The target is a C_GCAxxG_C_C family probable redox protein from Lachnospiraceae.

Target sequence: MDRREQAVVFKHNGYNCCQAVIKAYSDITGMNDELVRNLGSSFGGGMGCLEGTCGALVGAGIVAGCANTITPKTPANGKKLLSAFSQSCGDTICKNLKGIETGTILCSCDDCVRNAVDALEKEFFEK

Starting minibinder sequence: QTIGEKHIDMKKAAADSEELQRKAVNAQSLEELVDIFLEHGKNDPKMRRITEEARADLNTPEGRRKMKVFMQTLRDDFGQ

Computed backbone of the complex, before any changes:
């Protein structure tokens, strides 16, 4: 099972979207489960209020900050992830992705998780 | 206040209550979902007003469509 589907499985097994993306890379970052849960805890559901950045995208940013092979550690990494994620999902803001105002889901929770992992792979891990 | 804005306020209320989260995730109809929120917020005048309006919104296709999206949002954020 690839990292995208691993992250989706985590999302359905007790992790929020942020935690799920971080967890999927714990072999690379060396984070134990307690740290994964704590770091991602505030970023589920658009920082709990739907108004914030998608938790899956935040989780990808945390992975990029904590993976030793991704250097230098600068905001440029976040920009790359945000650009790739926005292109695949259509937005970065939780309420917009969920379709709260429109009544139409722009990008499902599972696909947001998949696309966050894809952004990390494309920008930092693929050759 | 738009339908979406009312739903955001309802989700914020649910974030503070594990009981409300469990009941809402397990609701089997849009009407049951709103009734769960009505009961939970009955003693808060602001929340009672918001949830009564959300109940009335279900009389419209737009209101029902957006409530379905809201139900999915709750399952995504509070479901197992």
């Amino acid at each position: 099972m690839d990292r995208r589907e691993q992250a989706v499985v985590f999302k359905h097994n007790g992790y929020n979207c942020c935690q799920a993306v971080i967890k999927a890379y714990s072999d690379i970052t060396g984070m134990n489960d307690e740290l994964v849960r704590n770091l991602g805890s505030s970023f589920g559901g658009g920082m709990g209020c739907l108004e914030g950045t998608c938790g899956a995208l935040v989780g990808a940013g945390i992975v990029a900050g904590c993976a030793n092979t991704i250097t230098p550690k600068t905001p440029a990494n976040g920009k790359k992830l945000l650009s790739a994620f926005s292109q695949s999902c259509g937005d970065t803001i939780c309420k917009n992705l969920k379709g709260i105002e429109t009544g139409t889901i722009l990008c499902s929770c599972d696909d947001c998780v998949r696309n966050a992992v894809d952004a990390l792979e494309k920008e930092f891990f693929e050759k | 206040q738009t339908i979406g804005e009312k739903h955001i306020d309802m989700k914020k209320a649910a974030a503070d209550s594990e009981e409300l989260q469990r009941k809402a995730v397990n609701a089997q109809s849009l009407e049951e979902l709103v009734d769960i929120f009505l009961e939970h917020g009955k003693n808060d005048p602001k929340m009672r007003r918001i949830t009564e309006e959300a109940r009335a919104d279900l009389n419209t296709p737009e209101g029902r469509r957006k409530m379905k999206v809201f139900m999915q949002t709750l399952r995504d954020d509070f479901g197992q």

Every structure and effect described here is computed rather than measured.

Problem: Binder K66 hydrogen-bonds to the backbone of target E101 and rests against target T102 and G103, while binder D77 forms a salt bridge with target K98. What does K66P/D77T do?

Solution: It is predicted to bind far worse, with no reliable placement on the target. Proline may distort helix 5, and threonine lacks the charge to pair with target K98, but their effects cannot be separated.

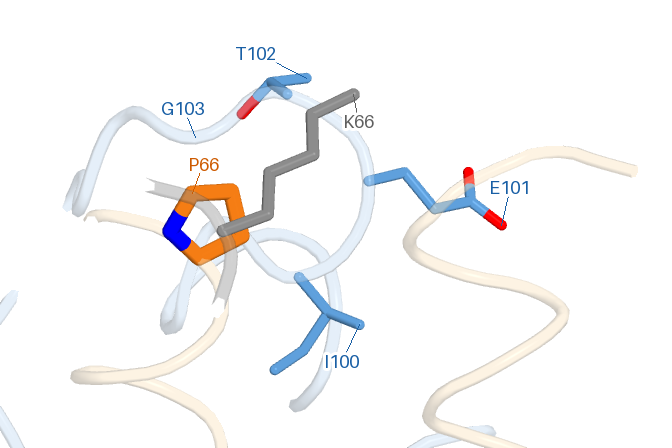
K66P beside target I100 to G103, with the old side chain gray, the new one orange and target residues blue. These views use one predicted model apiece and draw its polar contacts as dashes; only those that persist from model to model count as bonds in the text.

Problem: Binder K23 in helix 2 and T51 in helix 4 make no lasting contact with the target. How does K23A/T51V fare?

Solution: The calculation favors it, and it becomes the running best. Neither new residue engages the target, and binder K11 loses its hydrogen bond to the backbone of target G48, so the contacts do not explain the gain.

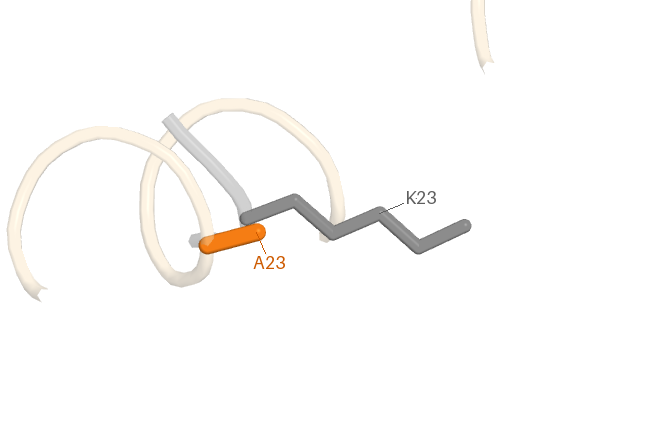
K23A, with no target residue near enough to draw.

Problem: Binder I8, in helix 1, leans on target I100. What follows from I8L?

Solution: Predicted binding is worse, although L8 touches target L50 and I100, and binder R65 gains hydrogen bonds to the target backbone at T102 and G103. Isoleucine's shape may fit this hydrophobic spot better.

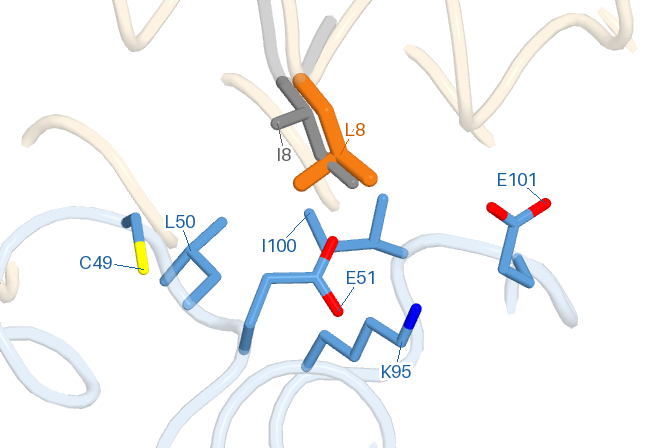
I8L with target residues including L50 and I100.

Problem: Binder R22, in helix 2, has no regular partner on the target. Does R22K matter?

Solution: Predicted binding is about the same, and the change is not kept. Lysine preserves the charge and likewise stays off the interface.

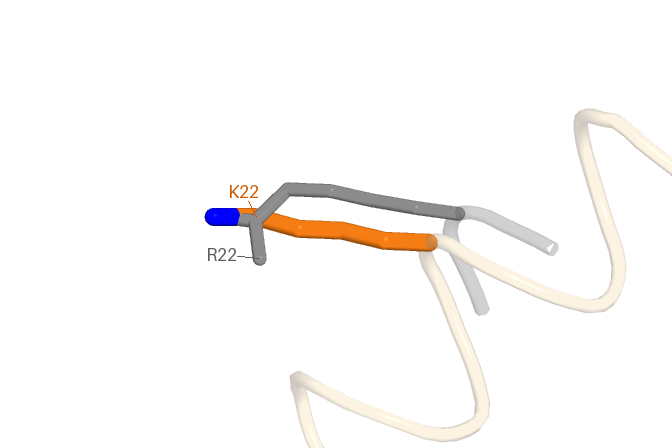
R22K, with no target residue in range.

Problem: Binder E5, in helix 1, lies near the like charge of target E101, and binder R65, in helix 5, touches target G103. What comes of E5L/R65K?

Solution: The pair is strongly disfavored by the calculation, and the binding arrangement becomes uncertain. Removing an apparent repulsion is not enough to help, and either change could be responsible.

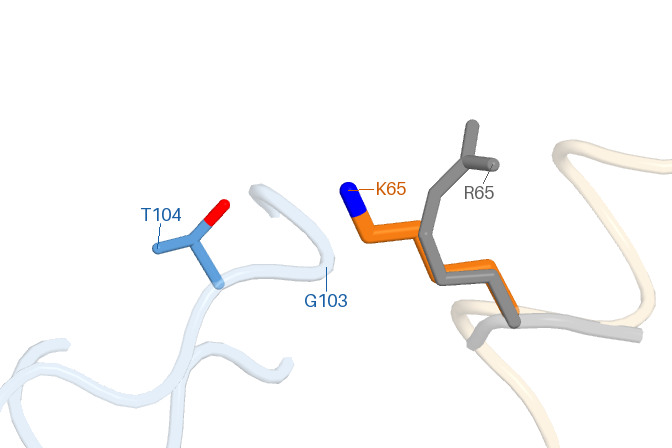
R65K next to target G103 and T104.

Problem: Binder I8 contacts target I100, and binder D77 pairs with target K98. How does I8W/D77W compare with the running best?

Solution: It is predicted to bind much worse, and no dependable complex emerges. Crowding by either tryptophan, or loss of the charge pair, could account for this.

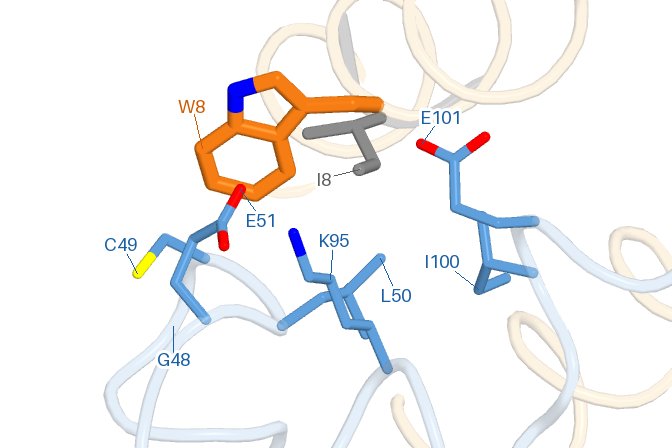
I8W laid onto the earlier design's pose, near target L50 and I100.

Problem: Binder T2, in a loop, hydrogen-bonds to target E101, and binder K11, in helix 1, lies against target L50. What is the effect of T2I/K11M?

Solution: The calculation heavily disfavors it. M11 still touches target L50, but I2 has no stable contact, binder E5 no longer sits near target E101, and binder D76 loses its salt bridge to target K98. New contacts from binder K12, A15 and R65 do not compensate. Losing the T2 hydrogen bond may contribute, though this step does not isolate it.

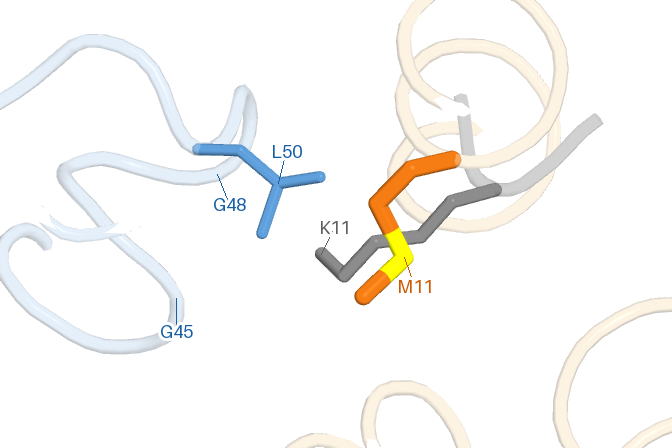
K11M with target G45, G48 and L50.

Problem: Binder P61, in helix 5, does not consistently touch the target. What happens with P61E?

Solution: Predicted binding hardly shifts, and the running best stands. E61 finds no partner either, which probably explains why.

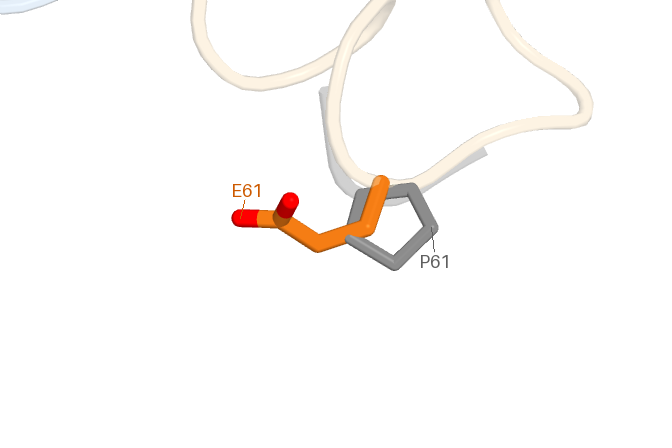
P61E, with no target residue nearby.

Problem: Binder D76, in helix 5, has a backbone hydrogen bond to target K11, a salt bridge with target K98 and contact with target C109. How does D76I fare?

Solution: It is predicted to bind far worse and cannot be placed with confidence. A branched hydrophobic residue likely suits a site flanked by two lysines poorly.

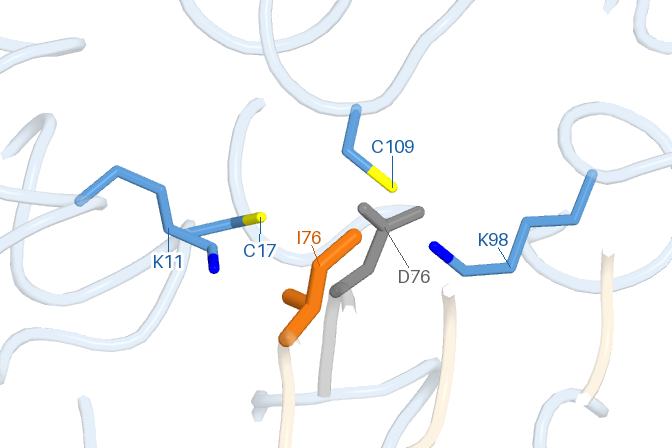
D76I among target K11, C17, K98 and C109.

Problem: Binder V69, in helix 5, nestles against the target loop at G99, I100 and G103. What does V69F do?

Solution: The calculation strongly disfavors it and yields no trustworthy pose. Glycines let a helix approach closely, so there may be no room for a ring.

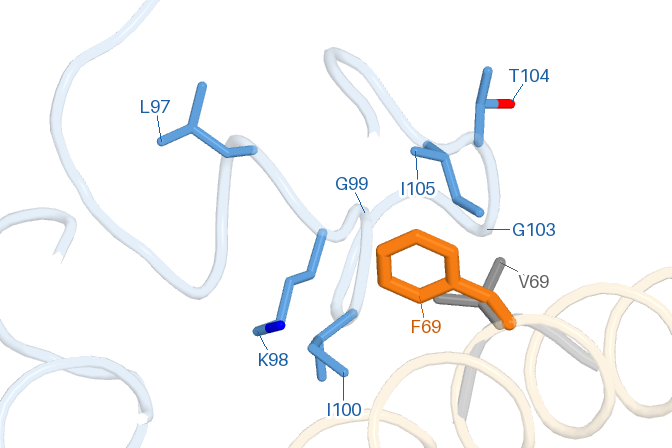
V69F laid onto the earlier design's pose, by target G99, I100 and G103.

Problem: Binder E5 sits close to target E101, another acid. What results from E5G?

Solution: Predicted binding is much worse, with the binder's position unresolved. The contacts do not explain this, but glycine may destabilize helix 1, or glutamate may support the binder's own fold.

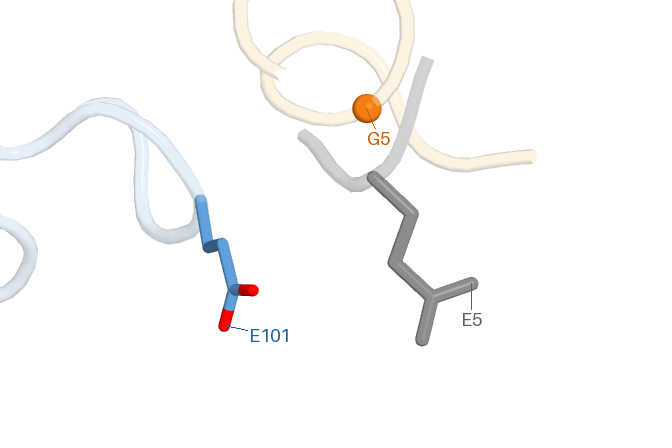
E5G beside target E101.

Problem: In the running best, binder Q72 of helix 5 rests on target I105. How does Q72L compare?

Solution: It is predicted to bind worse. Leucine only grazes target I105, suggesting that glutamine's reach matters more here than hydrophobicity.

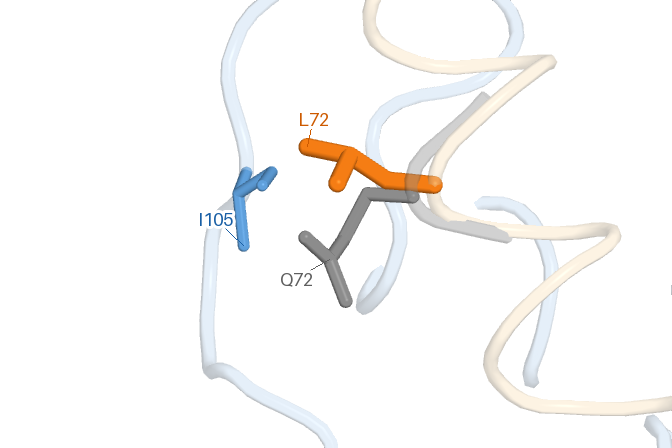
Q72L beside target I105.

Problem: Binder K11 lies against target L50. What follows from K11S?

Solution: The calculation has no clear preference, and the change is set aside. Serine still touches target L50, while binder K12 gains a salt bridge with target E51. A positive charge at binder position 11 seems dispensable.

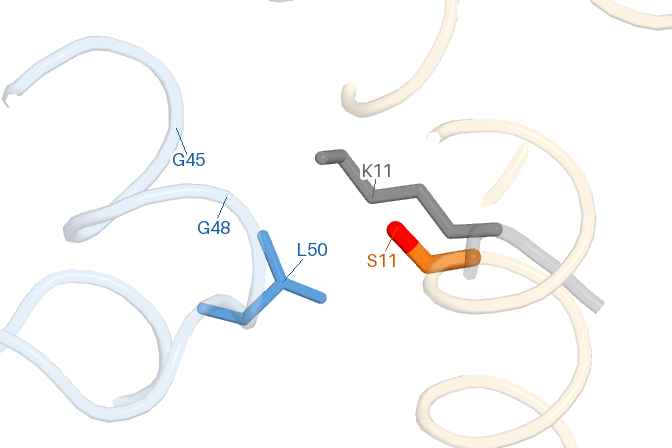
K11S near target G45, G48 and L50.

Problem: Binder T73, in helix 5, sits among target L50, K98 and I100. What is the effect of T73Y?

Solution: It is predicted to bind far worse. Tyrosine keeps those neighbors, reaches target C94 and hydrogen-bonds to the backbone of target G45, and binder R65 and D77 also gain bonds to the target backbone. However, binder D76 and D77 both lose their salt bridges to target K98, perhaps because the ring crowds that lysine.

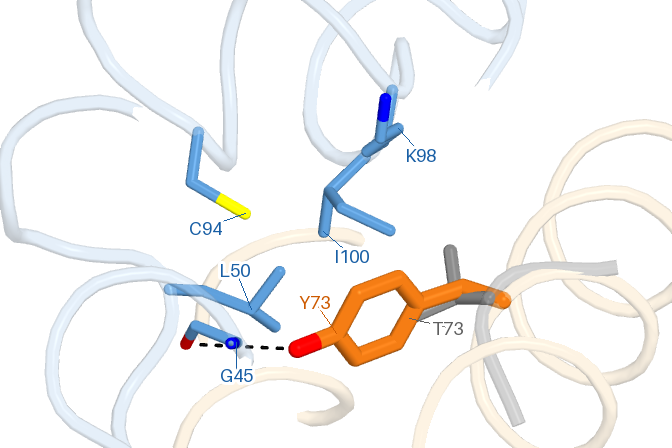
T73Y with target G45, L50, C94, K98 and I100.

Problem: Binder D76 and D77 both pair with target K98, and D76 also contacts target K11 and C109. What comes of D76Y/D77H?

Solution: This step is sharply disfavored by the calculation, leaving no credible arrangement. Removing both acids plausibly deprives target K98 of its partners, and the added bulk may also interfere.

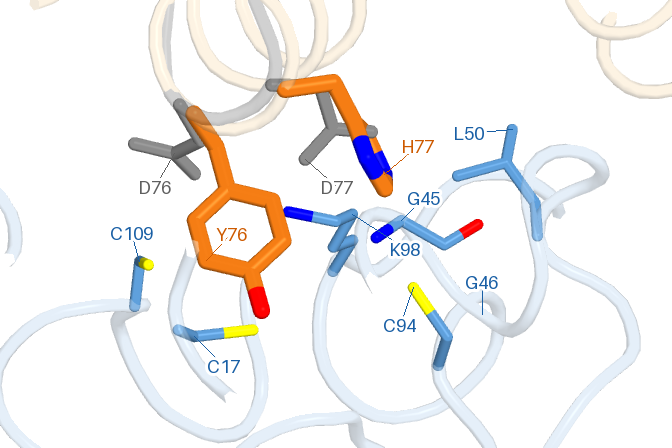
D76Y/D77H laid onto the earlier design's pose, around target C94, K98 and C109.

Problem: Binder V69 touches target G99, I100 and G103, and the binder's terminal Q80 touches target G14. How does V69Y/Q80L fare?

Solution: Much worse binding is predicted, without a reliable pose. As with V69F, a ring may be too large, though Q80L could share the blame.

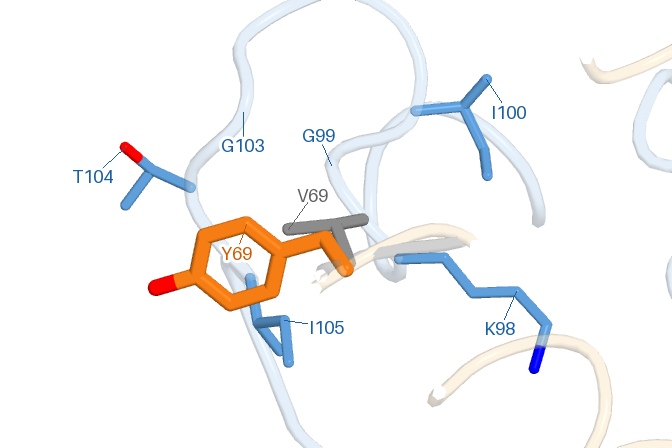
V69Y laid onto the earlier design's pose, facing target G99, I100 and G103.

Problem: Binder R65 rests against target G103. What happens with R65A?

Solution: The calculation disfavors it. Alanine scarcely reaches target G103, so arginine's length probably helps cover this loop.

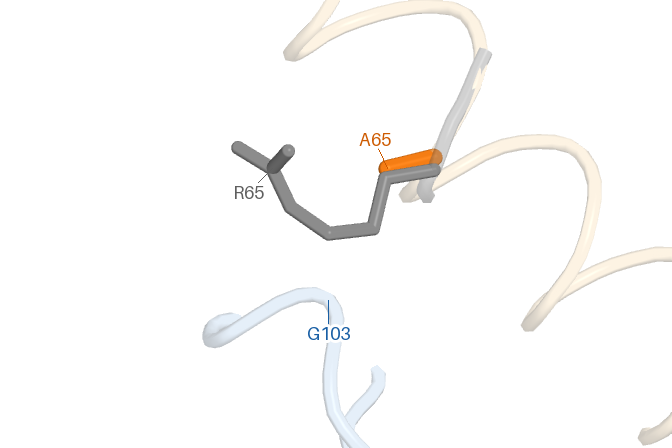
R65A beside target G103.

Problem: Binder K11 contacts target L50. What does K11Y do?

Solution: It is predicted to bind better and becomes the running best. Y11 spreads across target G48, C49 and L50. The broad ring likely covers this loop well enough to outweigh the loss of binder D76's salt bridge to target K98.

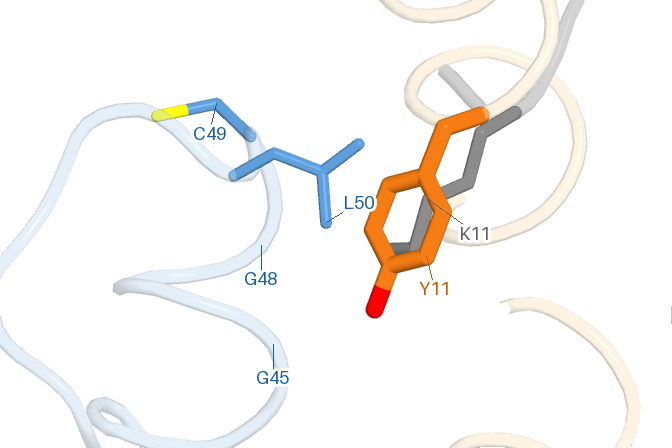
K11Y with target G45, G48, C49 and L50.

The overall best design carries K11Y/K23A/T51V, has a confidently modelled interface and is predicted to bind far better than the start.

Final sequence: QTIGEKHIDMYKAAADSEELQRAAVNAQSLEELVDIFLEHGKNDPKMRRIVEEARADLNTPEGRRKMKVFMQTLRDDFGQ

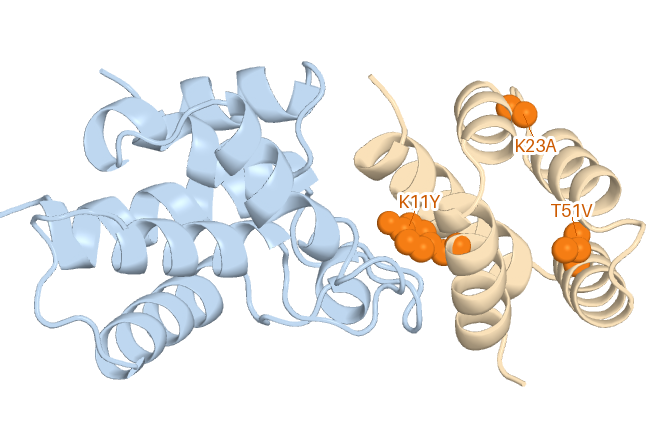
The whole final complex, with the target pale blue, the binder pale orange and side chains that differ from the start as orange spheres.

The predictions favor a binder whose helices 1 and 5 cover the target loops at G48 to L50 and G99 to I105. In helix 1, they prefer isoleucine at position 8, against target I100, and tyrosine at 11. In helix 5, they favor compact V69 and T73 where the fit appears tight, and long polar side chains at 65 and 72. Binder K66 bonds to the backbone of target E101, binder D76 meets target K11 and C109, and binder D77 pairs with target K98. Keeping at least one acid paired with that lysine appears valuable, although binder K66 and D77 are changed only alongside other residues.

On the binder, the calculations argue against rings at 69 or 73, isoleucine at 76 and glycine at 5. Paired changes also cast doubt on proline at 66, tryptophan at 8 or 77, and losing T2. Extra contacts alone do not guarantee better predicted binding, and changes away from the interface, such as K23A/T51V together, can improve it.